Designing a minibinder against a TfoX/Sxy family protein

A phenylalanine on a loop, touched by two helices of the starting minibinder, marks this site on a TfoX/Sxy family protein from Phaeodactylibacter sp. Every structure and binding verdict here comes from computation, not experiment.

Target sequence: MEKNTTFANRENYLNYILGQLSELDNFTFRKMIGGIGFFRDELMFGAIIGGKLRFRASAACAEQCGTTSYLFDEWARQSCEVPENVIEDKAVLKSWAERSIALLERGKERA

Starting binder: NNSSSSSSKEERPERAEVQVGFSNSYLRLRQYAESGGDESIAEAEIEVMRKLLKKYPERSRRLLRKMVERMKGHPALRALAKRFEKLVN

Predicted starting complex, target first:
């Protein structure tokens, strides 16, 4: 019987993501009741949902990234699953994270 | 400064915790159905629901009712849905 190592080892996936985010400055993560979130200054720019990393994206981009109907929340509908080939490249992953953070910080600046 | 913060219209960490928690929990319940009803998964997710209900009673009750209705639509989850439904009392 083959193990489902990616889903069965959620702690390993979190540790892998944290390692791949090692070049990103000034963020935290929180193990929350039933989930994991990634934050810059109390702004959640990323989360692990369904065993997959997602980043905040524009509403138009999020609709094209294939948000599934099983999600119950507005944040997930405004997010995109991060492709594995992006996660595997620390510099590209950092660039994607910084874009999500900049999107959120622009909203804060206008307020 | 109760209503003066415009950042309050963005997602708050409390709302995010409940939303992410319920989405993750429902996906694990699909694993329960696929595994032939692994009781350890059911018990773990019941405990997650208890913690969310304790910390965020109104928001969690609302989302749990929606989740229970979806669970009732799946034959493999109907009995477990009744156990989850008891949590909202």
């Amino acid at each position: 019987m083959e193990k489902n190592t990616t889903f069965a080892n959620r702690e390993n996936y979190l540790n892998y993501i944290l390692g791949q985010l090692s070049e990103l400055d000034n963020f935290t993560f929180r193990k929350m009741i039933g989930g994991i979130g990634f934050f810059r200054d109390e702004l959640m720019f990323g989360a692990i949902i369904g065993g997959k990393l997602r980043f905040r994206a524009s509403a138009a981009c999020a609709e094209q990234c294939g948000t599934t109907s099983y999600l119950f929340d507005e944040w997930a509908r405004q997010s995109c699953e991060v492709p594995e080939n992006v996660i595997e490249d620390k510099a590209v992953l950092k660039s994607w994270a910084e874009r999500s953070i900049a999107l959120l910080e622009r909203g804060k600046e206008r307020a | 400064n109760n209503s003066s913060s415009s950042s309050s219209k963005e997602e708050r960490p409390e709302r995010a915790e409940v939303q992410v928690g319920f989405s993750n929990s429902y996906l694990r319940l699909r694993q329960y159905a696929e595994s032939g009803g692994d009781e350890s998964i059911a018990e773990a997710e019941i405990e997650v629901m208890r913690k969310l209900l304790k910390k965020y009673p109104e928001r969690s009750r609302r989302l749990l009712r929606k989740m229970v209705e979806r669970m009732k639509g799946h034959p493999a989850l109907r009995a477990l849905a009744k156990r989850f439904e008891k949590l909202v009392n």

The binder's first helix lies across the site, while its second meets target Ile33 and its third meets that phenylalanine, Phe72. Swaps are always in the binder, and each design is compared with the working design, the best so far.

Problem 1. Binder Glu11 has no steady contact, and binder Val48 grazes target Ile33 and Gly34. What does E11Q/V48L do? Solution. The ranking hardly moves, so the start remains the working design. The leucine rests against both target residues and the glutamine only brushes the surface, suggesting that extra packing here adds little.

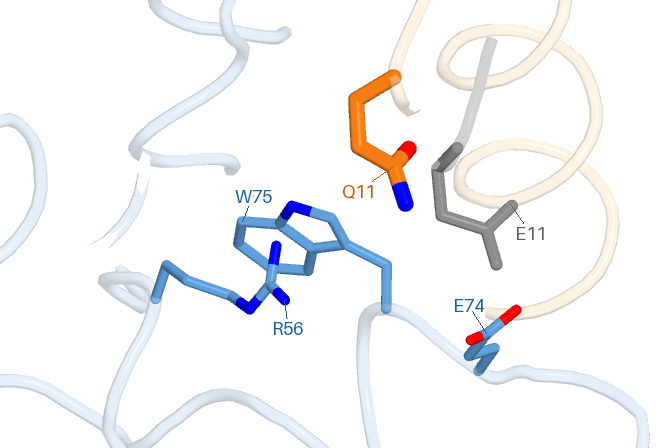
E11Q is shown with target Arg56, Glu74 and Trp75, with the old side chain gray, the new one orange and target residues blue. Here and below, any dashes link polar atoms that lie close in one sampled model; a bond that most other predictions lack is treated as absent in the text.

Problem 2. Binder Gln31 lacks a steady partner, while binder Leu52 leans on target Ile33. How does Q31V/L52V fare? Solution. It ranks far worse, and no reliable complex emerges. Valine generally suits helices poorly, so either swap might unsettle the fold.

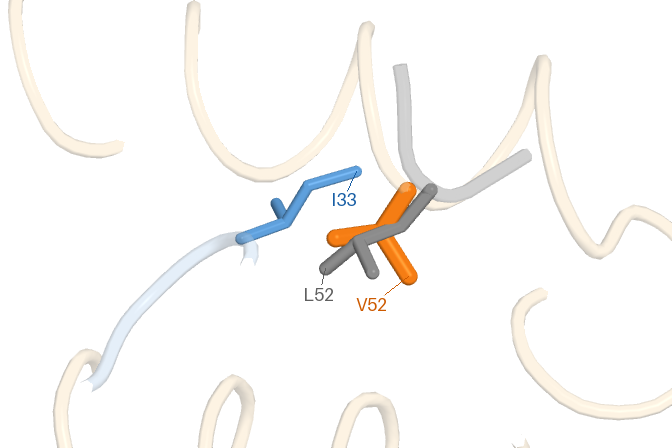
L52V is shown beside target Ile33.

Problem 3. Binder Pro13, early in the first helix, just reaches target Glu42. What follows from P13Y? Solution. The design is predicted to bind far better and becomes the working design. The tyrosine lies against target Arg30, Phe39 and Glu42 and hydrogen-bonds to the backbone of Asp41. Its ring probably covers a surface that proline cannot reach.

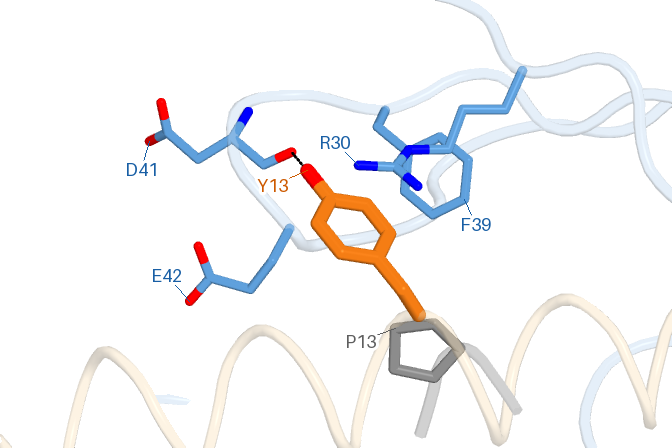
P13Y appears among target Arg30, Phe39, Asp41 and Glu42.

Problem 4. Binder Val20 sits on target Met32, Gly35, Met44 and Ile49, and binder Leu27 on target Ile49, Tyr70 and Leu71. What about V20N/L27F? Solution. The pair is predicted to be tolerated, without gain, and is not kept. The asparagine retains target Met32 and bonds to the Ile36 backbone, while the phenylalanine meets target Gly50 and Tyr70. New hydrogen bonding may offset lost packing.

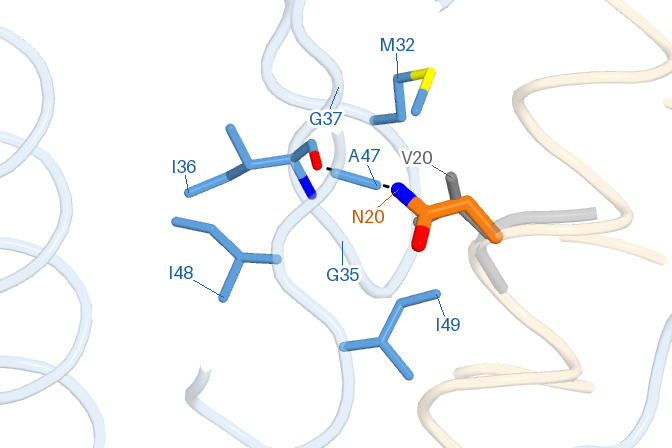
V20N is shown with target Met32, Gly35, Ile36 and Ile49.

Problem 5. Binder Glu17 touches target Met32 and Ile33, hydrogen-bonding to the latter's backbone, and binder Ser23 touches target Ile49. Where does E17K/S23D rank? Solution. Far worse, with no trustworthy placement on the target. Losing that bond, or putting an acid near target Asp73, could be responsible.

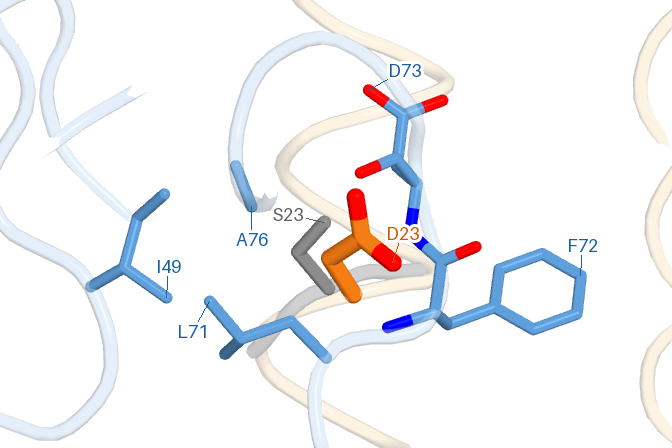
S23D is laid onto the earlier design's pose, near target Ile49, Phe72 and Asp73.

Problem 6. Binder Glu17 holds that same backbone, and binder Gln19 rests on target Asp73. What happens with E17L/Q19R? Solution. Predicted binding is worse. The leucine contacts target Arg30, Met32, Ile36 and Phe39, and the arginine forms a salt bridge with Asp73. These gains apparently cannot repay the lost backbone bond and reduced packing by binder Val20 and Asn24.

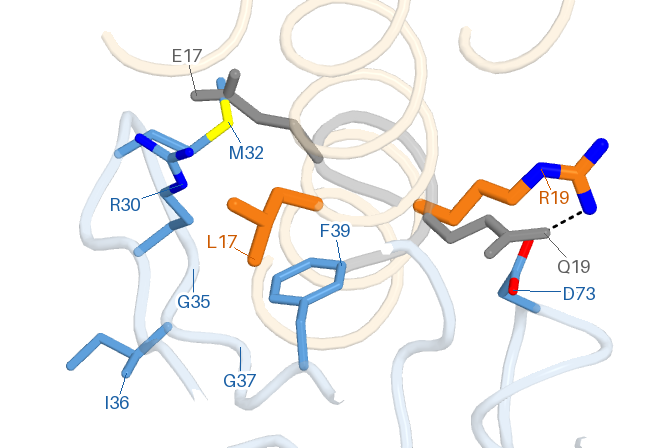
E17L/Q19R appears with target Arg30, Met32, Phe39 and Asp73.

Problem 7. Binder Glu17 and Val20 share target Met32 as a partner. What does E17F/V20S bring? Solution. It is predicted to be severely damaging. No dependable complex is available to inspect, but removing a backbone bond and a nonpolar anchor together is a plausible cause.

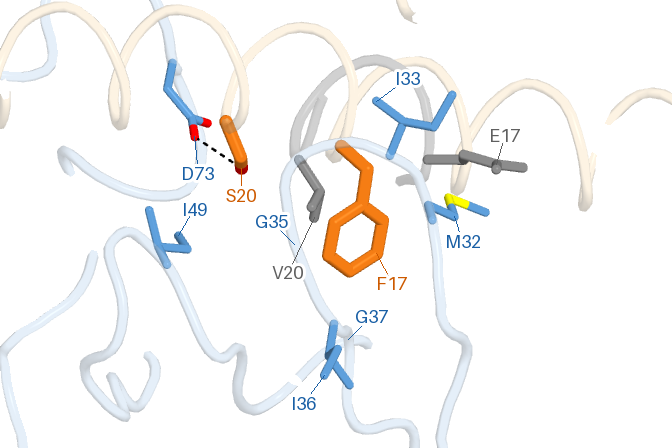
E17F/V20S is shown near target Met32, Ile33, Gly35 and Ile49.

Problem 8. Binder Ser35 has no lasting contact, and binder Leu63, in the third helix, touches target Phe72. How does S35E/L63R compare? Solution. It ranks better, and both swaps carry forward. The arginine keeps target Phe72 and adds a salt bridge to Asp73, while the glutamate stays unengaged. The bridge may help, though neither swap is tested alone.

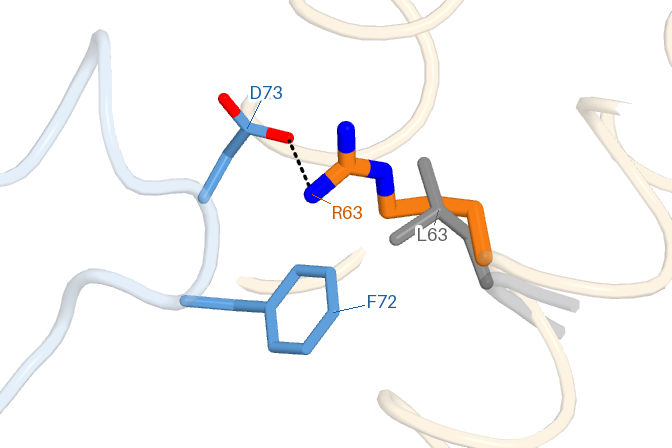
L63R is shown beside target Phe72 and Asp73.

Problem 9. Binder Asn24 hydrogen-bonds to the backbones of target Gly34 and Gly50, while binder Gln31 remains free. What comes of N24L/Q31E? Solution. This design is predicted to bind worse. The leucine presses on target Gly34 and Ile49, and the glutamate finds no partner. A nonpolar side chain cannot replace those bonds, which likely matters.

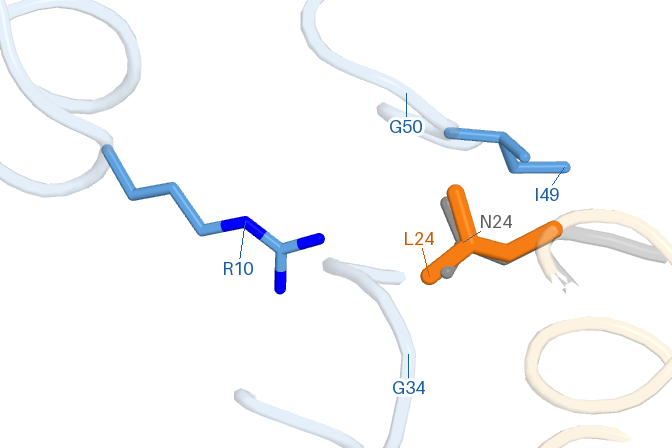
N24L appears with target Gly34, Ile49 and Gly50.

Problem 10. Binder Lys9 pairs with target Glu42, and binder Tyr13 covers target Arg30, Phe39 and Glu42. What of K9Q/Y13H? Solution. It ranks worse. Both new residues hydrogen-bond to target Glu42, and the histidine also to Arg30, but the lysine's salt bridge and the ring's contact with Phe39 vanish. Either loss could explain the drop.

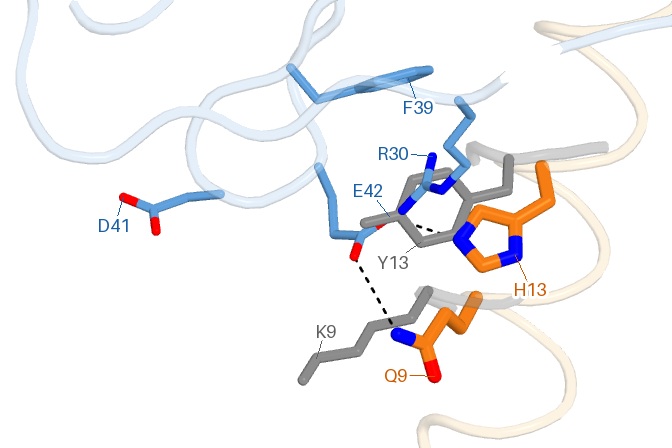
K9Q/Y13H is shown among target Arg30, Phe39, Asp41 and Glu42.

Problem 11. Binder Asn24 still links target Gly34 and Gly50. What does N24L do alone? Solution. The swap is predicted to be damaging. Leucine again meets target Gly34 and Ile49, and with no second swap involved, the inference that these backbone groups prefer a polar partner grows firmer.

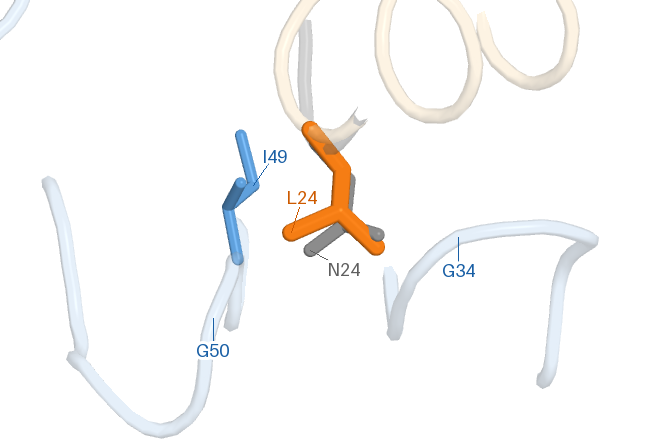
N24L is shown beside target Gly34, Ile49 and Gly50.

Problem 12. Binder Phe22 touches target Phe72, and binder Asn24 the two glycines. How does F22L/N24L turn out? Solution. It ranks worse. Binder Leu22 keeps target Phe72, while binder Leu24 again trades hydrogen bonds for packing, making it the likelier cause.

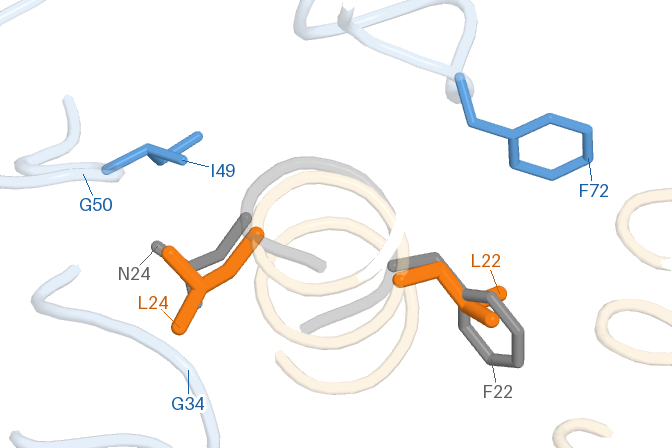
F22L/N24L appears with target Gly34, Ile49, Gly50 and Phe72.

Problem 13. What if F22L alone replaces the binder ring that meets target Phe72? Solution. It is predicted to be tolerated, and the working design stands. Leucine makes the same contact, so an aromatic ring seems unnecessary here.

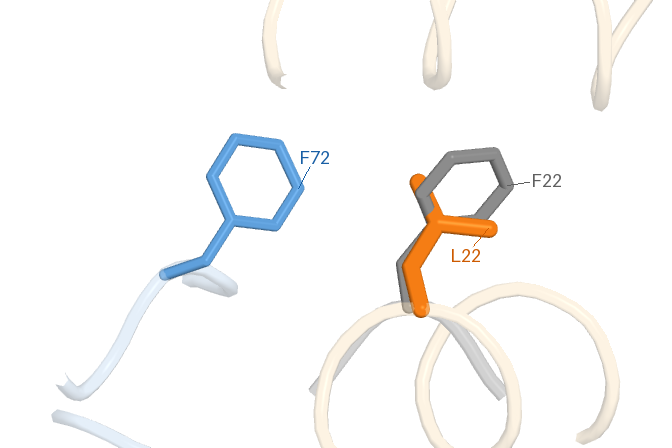
F22L is shown beside target Phe72.

Problem 14. Binder Arg12 forms a salt bridge with target Glu42, and binder Arg63 forms one with target Asp73 while touching Phe72. What does R12A/R63Q change? Solution. The ranking stays about level, and neither swap is kept. The alanine still touches target Glu42, and the glutamine hydrogen-bonds to Asp73. Neither bridge appears essential.

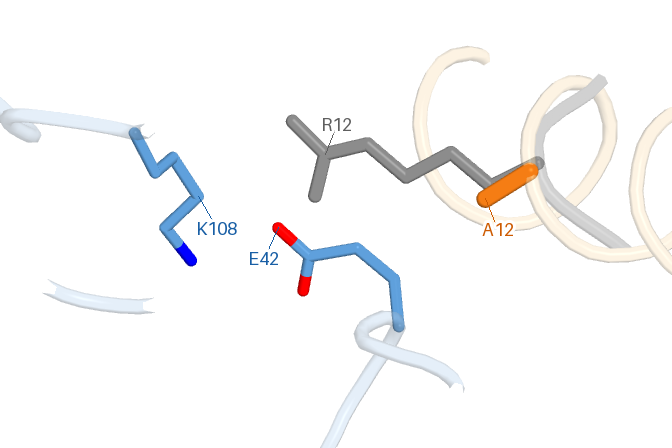
R12A is shown with target Glu42 and Lys108.

Problem 15. Binder Val20 contacts target Met32, Gly35 and Met44, one turn from binder Asn24 and its bonds to target Gly34 and Gly50. How does V20A/N24G fare? Solution. It is predicted to bind worse. Both smaller residues merely skim the target, probably leaving the middle of the interface underfilled.

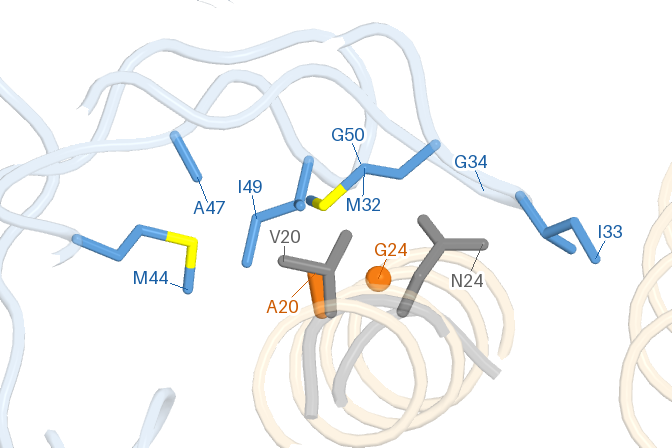
V20A/N24G appears with target Met32, Gly34, Met44, Ile49 and Gly50.

Problem 16. Binder Tyr13 spans target Arg30, Phe39 and Glu42, and binder Arg70 touches target Phe72 near the like-charged Arg77. Where does Y13V/R70W land? Solution. It ranks worse. The valine retains only target Arg30, and the tryptophan makes no steady contact. Lost coverage at either position may be the reason.

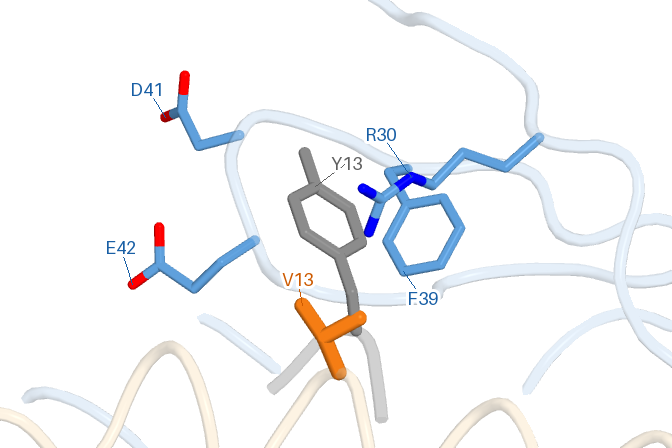
Y13V is shown among target Arg30, Phe39, Asp41 and Glu42.

Problem 17. Binder Tyr26 lies against target Tyr70 and Phe72, and binder Arg63 against target Phe72 and Asp73. What results from Y26K/R63N? Solution. The pair is predicted to be advantageous and joins the working design. The lysine lies along target Leu71 and Asp73 and hydrogen-bonds to the Leu71 backbone, while the asparagine has no steady contact. Binder Gly21 and Ser23 also gain bonds, to target Ile33 and Asp73 respectively. The lysine may suit this loop better, but the swaps cannot be separated.

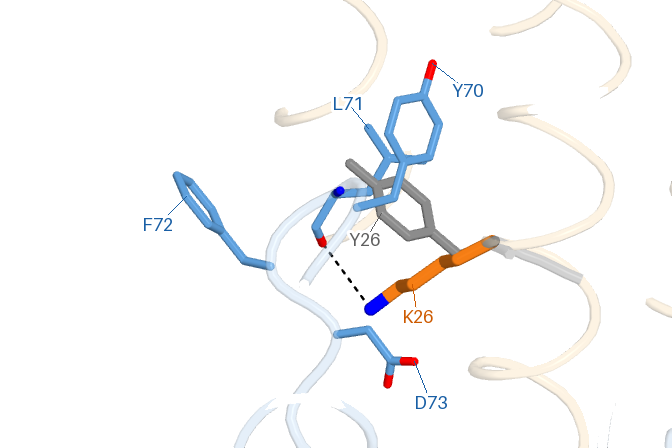
Y26K appears with target Tyr70, Leu71, Phe72 and Asp73.

Problem 18. Binder Ser23 now bonds to target Asp73 and touches Trp75. What does S23G do? Solution. Predicted binding is about unchanged, and the serine stays. Glycine scarcely reaches the target, but binder Lys26 exchanges its backbone bond for a salt bridge with target Asp73, perhaps compensating.

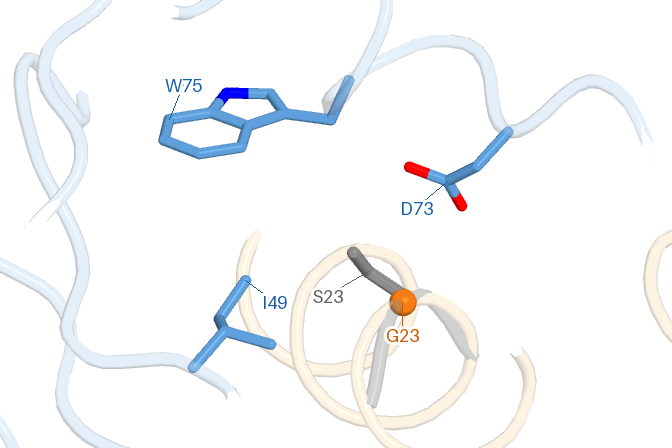
S23G is shown near target Ile49, Asp73 and Trp75.

The best overall is design 17, which carries P13Y/Y26K/S35E/L63N relative to the start and is predicted to bind far better, with a confidently modelled interface.

Final binder: NNSSSSSSKEERYERAEVQVGFSNSKLRLRQYAEEGGDESIAEAEIEVMRKLLKKYPERSRRNLRKMVERMKGHPALRALAKRFEKLVN

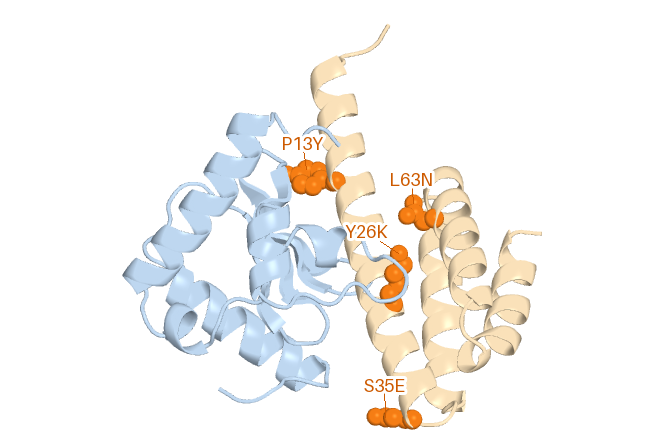
The whole final complex shows the target in pale blue and the binder in pale orange, with side chains that differ from the start as orange spheres.

What, then, does this target want? The predictions favor an interface carried by the binder's first helix. The clearest preference is for tyrosine at position 13, covering target Arg30, Phe39 and Glu42. They also favor glutamate at 17 for the target Ile33 backbone, a side chain of about valine's size at 20 against target Met32, and asparagine at 24 beside target Gly34, although the final model shows that asparagine packing without its earlier hydrogen bonds. Lysine at 26, along target Leu71 and Asp73, is favored together with asparagine at 63.

The predictions argue against leucine at 24 and, on the evidence of paired swaps, against smaller residues at 13, replacing the glutamate at 17, shrinking 20 and 24 together, or placing valines at 31 and 52. Positions 12, 22, 23 and 63 appear more forgiving, and neither extra packing nor an extra salt bridge reliably improves predicted binding.